User: How can a nanobody grip a surface made largely of aliphatic side chains and glycines, with charged residues scattered among them? The target is a phosphoesterase from Eubacteriales.

Target sequence: MTLLVLSDSHGRVDRISRACELNKGARAILFLGDGLSDLGRAELCGIPVVAVRGNCDFDSSAGASNARYEHIERVGEYNILLTHGHLLGVKEGRSRAVLRAAQLGADILLYGHTHEPEESYIAAGTDVGGVILDKPLRVFNPGSIGRPRGRGASFGVITIRGRDILLSHGEL

Starting nanobody: QVQLQESGGGLVQPGGSLRLSCAASGDISRNWNIGWYRQSPGKQRELVATINFRIGFDHVYSVKGRFTISRENAKNAWYLQMNSLKPEDTGVYYCHAVRLFEPDSWGQGTQVTVSS

Here is the predicted structure of the unmutated complex.
């Protein structure tokens, strides 16, 4: 199965729609914040969406005020933590977000806010701020679909096949 | 996963209105993506309208301003209000539901015919 990971659209409704069109086979969109109103106007190609709230999501329309800042989604045997990351200070380093993910037993940490794509892996047995990981933690940022830093607009793709998981970036 | 049954289709003159209903046989949680698709003769099934469920957030989308999707949680039901109908709106209308990470559920379809 394939999951589409988007973040930080910042008014670029068209880029959400384009990412969805390129990934019509996705089982879900995981949206990491800073563009909930853009989601409301985008063509999602009928793909279900799970979203968290970012620091720029002040819109009270259409239930946006009810969106959480943090969400854990179970996909098969994997726990995926969705966060925008602004409340965890990710612009100053990811250590608080990693600690939070470890405390929640996540297998995958998805975060946004920095507009910089990232893919990294933290091995089981690693001490992350006083918590010893009992399983690997994958850390992933899809970059910004709307306002990228350095590179072009980017999104993430998570592919799950049995116990195999691949995280990768796509570019527009 | 859930059984879906459409109702409210039929024959209508151009400019008329129809309201389609979809009833679900089972529990529809807040995580359901629900919607309506249509299939015109000789064409592929296409999206008409959706309500995308999110934690604390509903996304409502319709491809035409004359069509409005709504839901009624107490009845496990959702609706398509179609106004100002045109002959090109003729086709079979399917309700659709999907729970995240589960197979899609489709209704059997209801015919809408807009006579020219």
């Amino acid at each position: 199965m394939t999951l589409l990971v988007l973040s930080d659209s910042h008014g670029r409704v068209d880029r959400i729609s384009r990412a969805c069109e390129l990934n019509k086979g996705a089982r879900a969109i995981l949206f990491l914040g800073d563009g909930l109103s853009d989601l409301g106007r985008a063509e999602l190609c009928g793909i279900p969406v799970v979203a968290v709230r970012g620091n720029c999501d002040f819109d009270s329309s259409a239930g946006a005020s009810n969106a959480r800042y943090e969400h854990i989604e179970r996909v098969g045997e994997y726990n995926i933590l969705l966060t925008h990351g602004h409340l965890l200070g990710v612009k100053e380093g990811r250590s608080r977000a990693v600690l939070r993910a470890a405390q929640l037993g996540a297998d995958i940490l998805l975060y946004g806010h920095t507009h910089e794509p990232e893919e990294s892996y933290i091995a089981a047995g690693t001490d992350v701020g006083g918590v010893i990981l009992d399983k690997p933690l994958r850390v992933f940022n899809p970059g910004s679909i709307g306002r990228p830093r350095g590179r072009g607009a980017s999104f993430g793709v998570i592919t799950i096949r049995g116990r195999d998981i691949l995280l990768s970036h796509g570019e527009l | 996963q859930v059984q879906l049954q459409e109702s409210g289709g039929g024959l209508v003159q151009p400019g008329g209105s129809l309201r389609l209903s979809c009833a679900a046989s089972g529990d529809i949680s807040r995580n359901w993506n629900i919607g309506w698709y249509r299939q015109s003769p000789g064409k592929q099934r296409e999206l008409v309208a959706t309500i995308n469920f999110r934690i604390g957030f509903d996304h409502v989308y319709s491809v035409k301003g004359r069509f409005t999707i709504s839901r009624e949680n107490a009845k496990n039901a959702w609706y398509l209000q179609m106004n100002s109908l045109k002959p090109e709106d003729t086709g079979v209308y399917y309700c659709h539901a999907v729970r995240l990470f589960e197979p899609d559920s489709w209704g059997q379809g209801t015919q809408v015919t807009v006579s020219s």

Expert: Such a surface offers few side chains to hydrogen bond with, so a binder has to match its shape or reach its backbone, without burying an unpaired charge. The structures and outcomes here all come from computation, and none is measured. Residues are numbered sequentially along each chain, with no antibody scheme. Each variant is built on and compared with the reference, the best design so far. That is initially the starting nanobody, which has no reliably predicted position on the target.

User: What happens with I55V in CDR2 and F101Y in CDR3?

Expert: The variant ranks lower. One change removes a methyl group and the other adds a hydroxyl to an aromatic ring. The binder is not placed reliably before or after, so contacts cannot explain the loss.

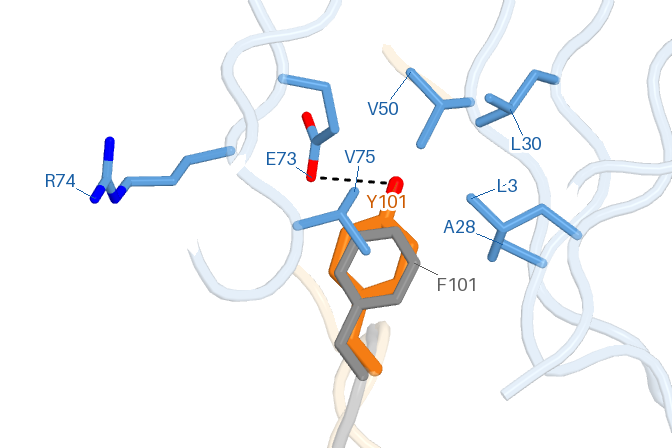
F101Y near target L3, A28, E73 and V75, with the old side chain gray, the new one orange and target residues blue. Dashes in these pictures mark polar contacts in a single prediction; a bond that most other predictions lack is treated as absent in the text.

User: What about F101L alone?

Expert: That is a predicted loss. Leucine keeps the position hydrophobic but gives up the broad, flat ring. The ring may matter, though the binding pose is too uncertain to show why.

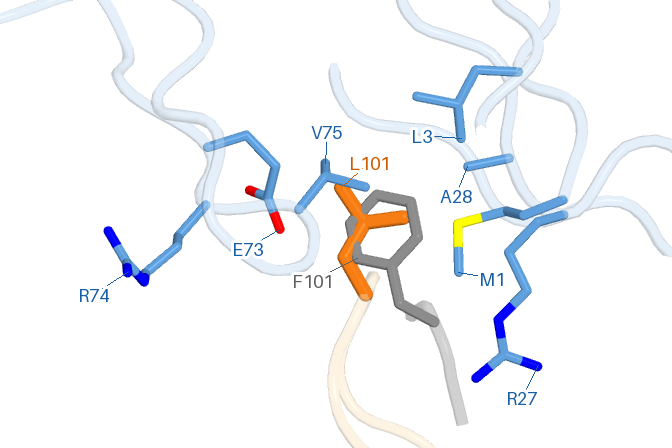
F101L with target M1, L3, A28, E73 and V75.

User: How does N52G in CDR2 fare?

Expert: It ranks worse. Glycine removes an amide that can form hydrogen bonds and makes the backbone more flexible. Either could be costly, but there is no trustworthy pose to decide between them.

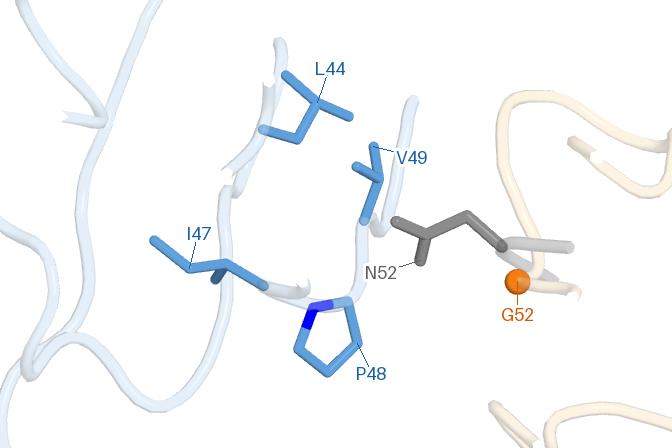
N52G beside target L44, I47, P48 and V49.

User: And F53Y with F57A, both in CDR2?

Expert: This variant is expected to be a weaker binder. One ring gains a hydroxyl and the other is cut back to a methyl group. The binder's position stays unresolved, and the two effects cannot be separated.

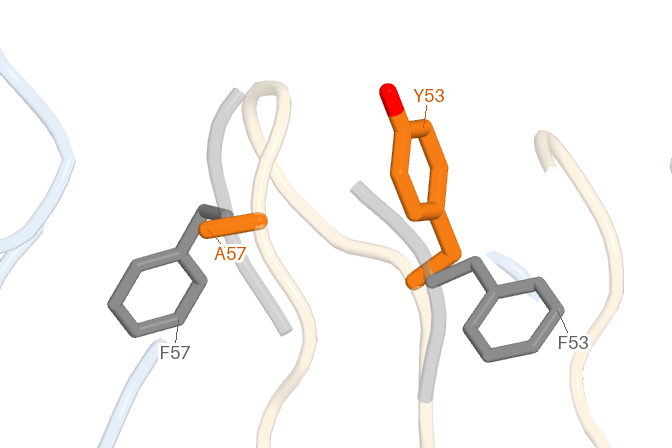
F57A and F53Y, with the old binder laid onto the new pose and no target residue close enough to draw.

User: Suppose D58F in CDR2 is combined with L100M in CDR3.

Expert: The pair ranks lower. An acid becomes an aromatic ring, and a branched side chain becomes a flexible thioether. There are no dependable contacts to account for the result.

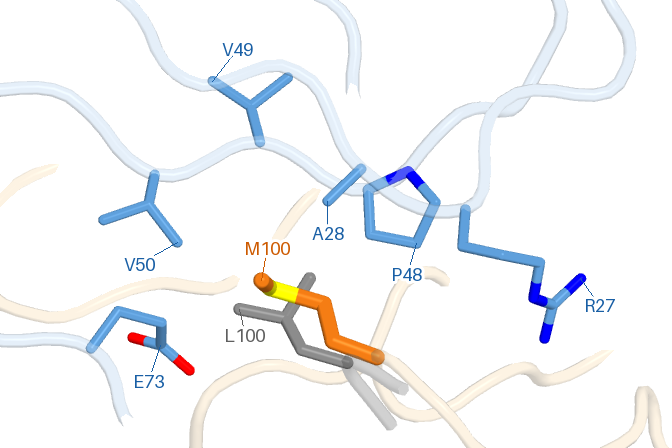
L100M near target A28, P48, V50 and E73.

User: What do N52R and R99I do?

Expert: The nanobody is predicted to bind more weakly. A long, positive side chain enters CDR2 while another leaves CDR3, and the placement remains uncertain. The starting design is still the reference.

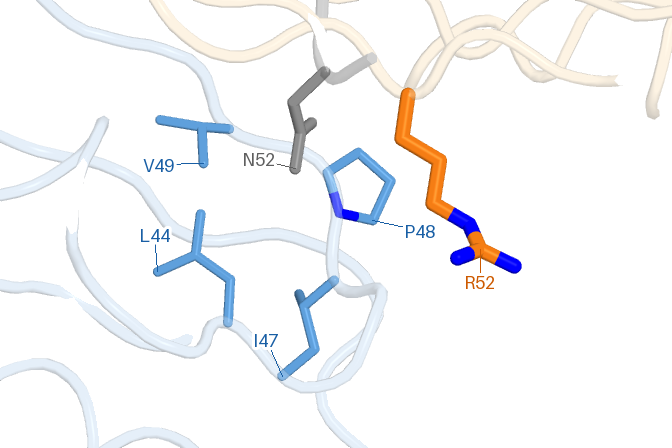
N52R beside target L44, I47, P48 and V49.

User: How about R54V in CDR2 with V98A in CDR3?

Expert: This is a predicted gain, and the variant becomes the reference. The binder now settles into a defined pose, with its V54 against target L39 and its A98 against target P48. A compact hydrophobic side chain plausibly suits that leucine better than a charged arginine does, but the changes arrive together, so neither can take the credit.

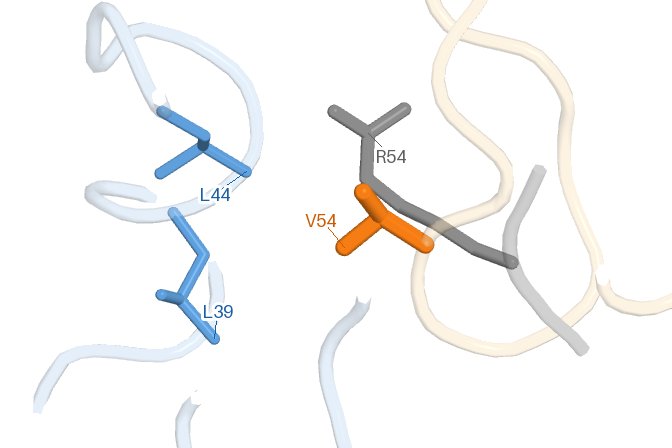
R54V with target L39 and L44, the old binder laid onto the new pose.

User: From there, what comes of N33L in CDR1 and P103D in CDR3?

Expert: The variant ranks far worse. In the reference, binder N33 rests against target G46 and hydrogen bonds to the backbone of G46 and I47, while binder P103 touches target R27. With both changes, the pose is no longer reliable. Leucine's side chain cannot make those hydrogen bonds, which is a possible cause, although replacing the proline may also contribute.

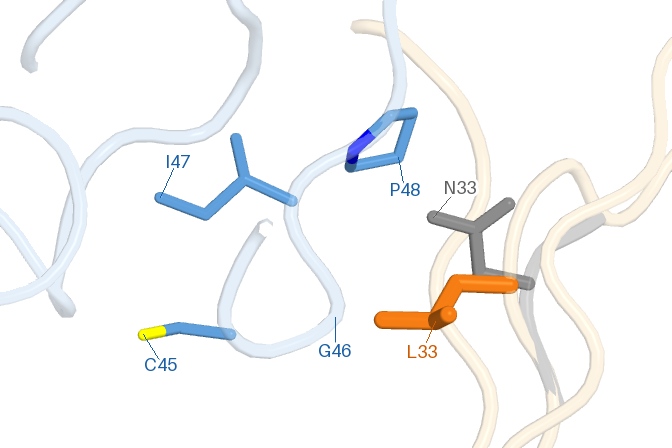
N33L near target C45, G46, I47 and P48, with the variant laid onto the earlier design's pose.

User: What does I55V do by itself on this reference?

Expert: It is predicted to bind more tightly and is carried forward. Binder I55 contacts target L36, A51, G63, N66 and A67, whereas valine contacts L36, L39 and G63. Elsewhere, binder V54 gains target L44 and V49, and binder N52 forms a hydrogen bond to the target G46 backbone. The backbone bonds from binder N33 disappear, as does the contact between binder A98 and target P48.

The shorter side chain seems to let CDR2 seat differently. The same change was part of the earlier loss with F101Y, so its effect may depend on the residues around it.

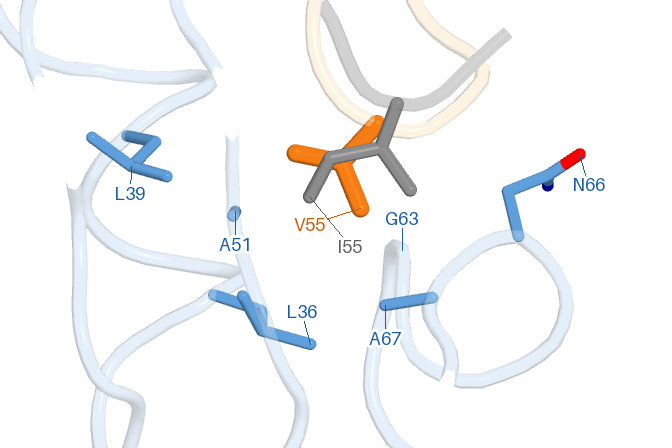
I55V among target L36, L39, A51, G63, N66 and A67.

User: What if V55I is paired with F57T?

Expert: The result is a large predicted loss. In the reference, binder V55 meets target L36, L39 and G63, and binder F57 lies against target A62. The variant has no dependable pose. It reverses a favorable change and also swaps a ring for a small polar group, so both may play a part.

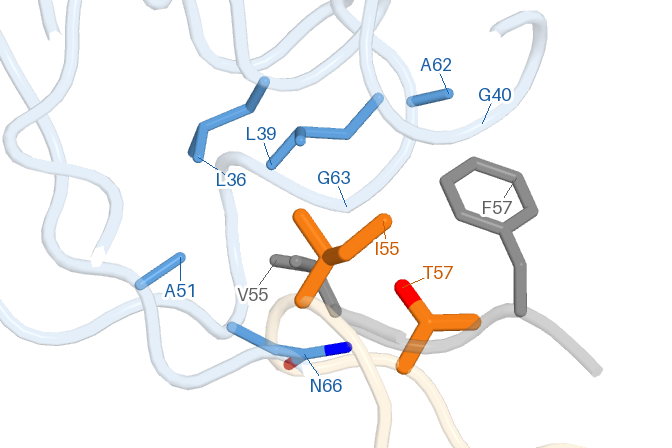
V55I and F57T near target L36, L39, G40, A62 and G63.

User: And R30Y in CDR1 with N52I?

Expert: That ranks far lower. Binder R30 has no consistent target contact, but binder N52 hydrogen bonds to the target G46 backbone, which an isoleucine side chain cannot do. The variant loses its defined placement. The missing bond is a reasonable suspect, though R30Y is not ruled out.

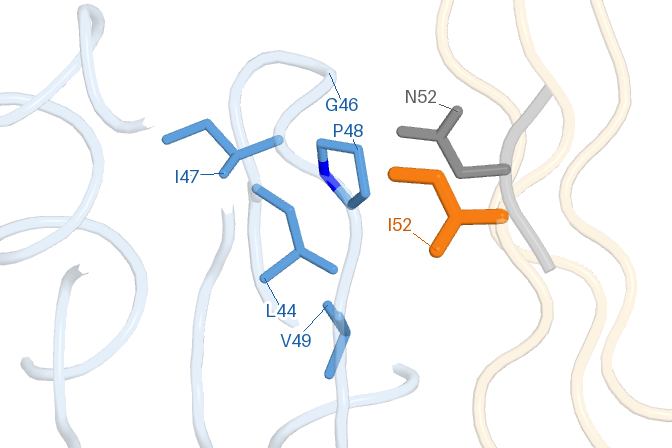
N52I beside target L44, G46, I47, P48 and V49.

User: How do R30K and L100H fare?

Expert: The variant is expected to be a much weaker binder, and its pose becomes uncertain. Lysine keeps the charge at a position with no regular contact. Binder L100, however, sits against target A28, P48 and V50, and a polar imidazole probably fits that nonpolar patch poorly. The pairing leaves this unproven.

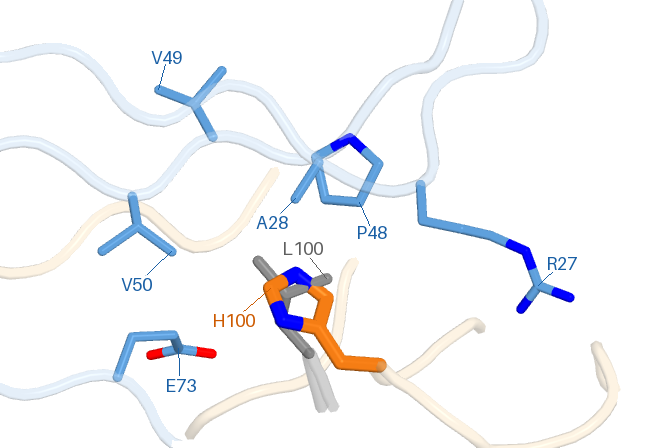
L100H near target A28, P48, V50 and E73.

User: What about P103D alone?

Expert: It ranks higher and becomes the reference. At this stage neither proline nor aspartate keeps a steady contact with the target, so contacts do not explain the gain. A freer CDR3 backbone or the added negative charge might help. This casts more suspicion on N33L in the earlier pair, although that was on a different reference.

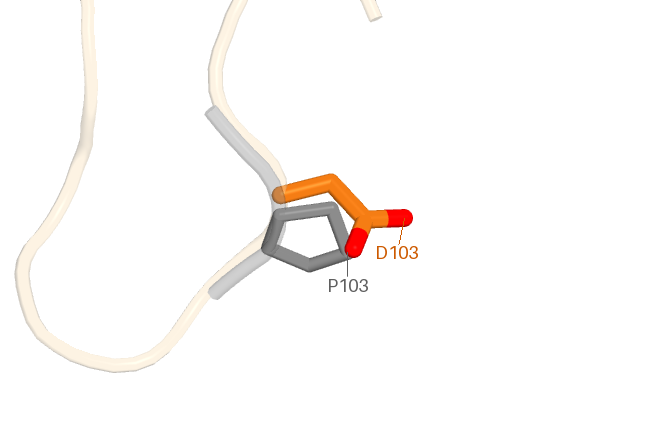
P103D, with no target residue close enough to draw.

User: What is the effect of D58Q with R99K?

Expert: The nanobody is predicted to bind much more weakly. Neither position contacts the target consistently, before or after, and binder F57 even gains a contact with target G63. The contacts therefore offer no explanation for the drop.

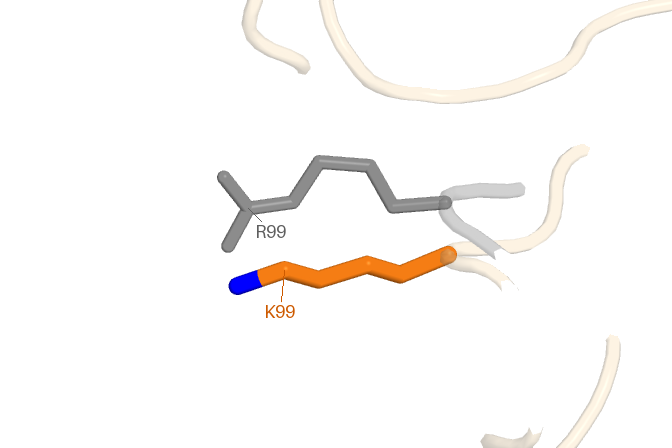
R99K, with no target residue near enough to be shown.

User: And I34L in CDR1?

Expert: It ranks worse. Neither isomer makes a lasting target contact, but binder V54 loses its contact with target L44. Moving the side chain's branch point may alter the nanobody's internal packing and shift CDR2 indirectly.

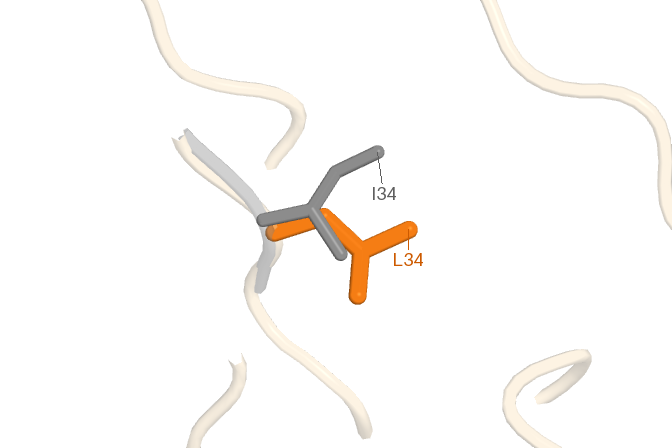
I34L, with no target residue within drawing range.

User: What does F57A do on its own?

Expert: It gives a large predicted loss. Binder F57 lies against target G40 and A62, and with alanine the binder can no longer be placed with confidence. Those small target residues leave a surface that a broad ring can cover and a methyl group probably cannot. That reading also fits the losses of the pairs containing F57A and F57T.

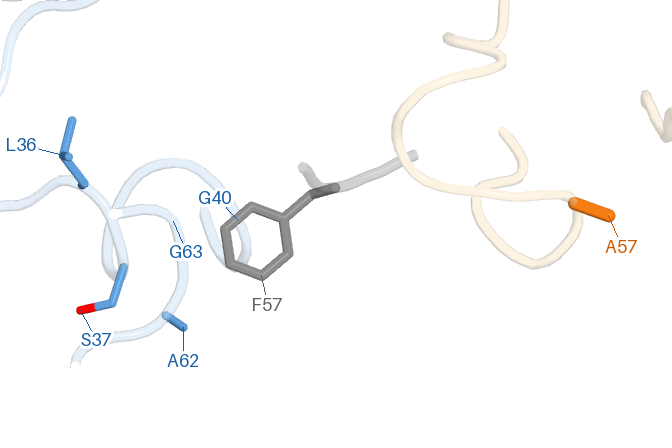
F57A near target L36, S37, G40, A62 and G63, with the variant laid onto the earlier design's pose.

User: How about N33L with D58Q?

Expert: This variant ranks far lower and has no reliable pose. In the reference, binder N33 only grazes target P48, and binder D58 has no steady contact. The backbone hydrogen bonds from N33 are already gone, so losing them cannot be the explanation here.

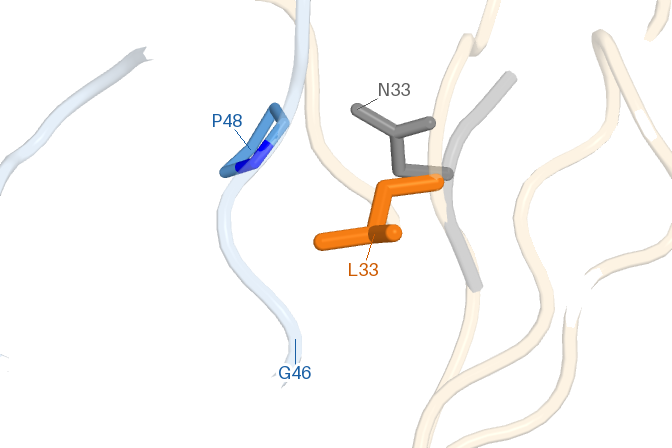
N33L near target G46 and P48, with the variant laid onto the earlier design's pose.

User: And D58Q alone?

Expert: It too ranks far worse. Neither aspartate nor glutamine stays in contact with the target, so the cause is not visible at the interface. Aspartate may support the CDR2 conformation or provide a useful charge. This change could be enough to account for the losses of both pairs containing it, which leaves the separate effects of R99K and N33L unknown.

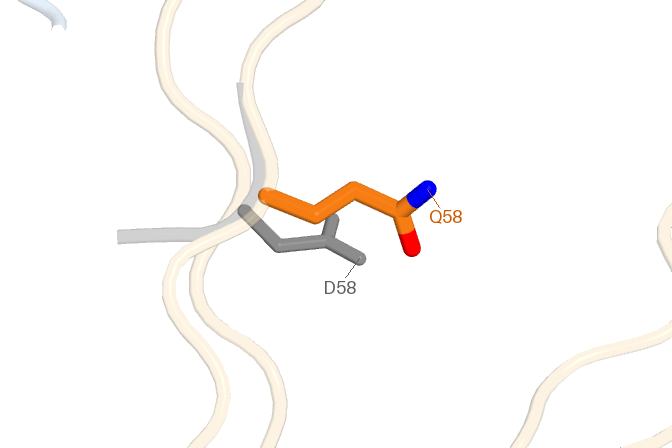
D58Q, with no target residue close enough to draw.

User: Which design is best overall?

Expert: The one carrying R54V, I55V, V98A and P103D. It ranks far higher than the start, and its interface is predicted with moderate confidence.

Final nanobody: QVQLQESGGGLVQPGGSLRLSCAASGDISRNWNIGWYRQSPGKQRELVATINFVVGFDHVYSVKGRFTISRENAKNAWYLQMNSLKPEDTGVYYCHAARLFEDDSWGQGTQVTVSS

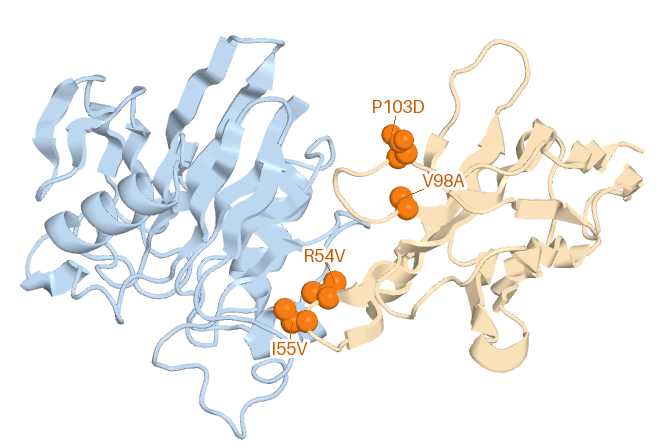
The whole final complex, with the target pale blue, the binder pale orange and side chains that differ from the start as orange spheres.

User: What does this target want from a binder?

Expert: The predictions favor a mostly hydrophobic interface led by CDR2. Compact side chains suit binder positions 54 and 55, with V54 against target L39, L44 and V49, and V55 against target L39 and G63. Position 57 favors a large ring over target G40 and A62. In CDR3, L100 covers target A28, P48 and V50, while F101 meets target L3, A28, E73 and V75, suggesting an aliphatic residue at the first and an aromatic one at the second.

The modelled hydrogen bonds go to the target's backbone, from binder N52 to G46 and from binder H59 to A42, so these positions appear to need polar groups. Binder H59 also touches target L44, binder T50 meets target G46, and framework Y61 lies against target C45 and G46, though none of these three binder residues is varied.

The predictions argue against shrinking F57 or restoring isoleucine at 55 and, less firmly, against replacing N52, L100 or F101. Away from the contacts, they favor keeping I34 and D58 and placing aspartate at 103, so a binder residue that does not touch the target should not be assumed free to change.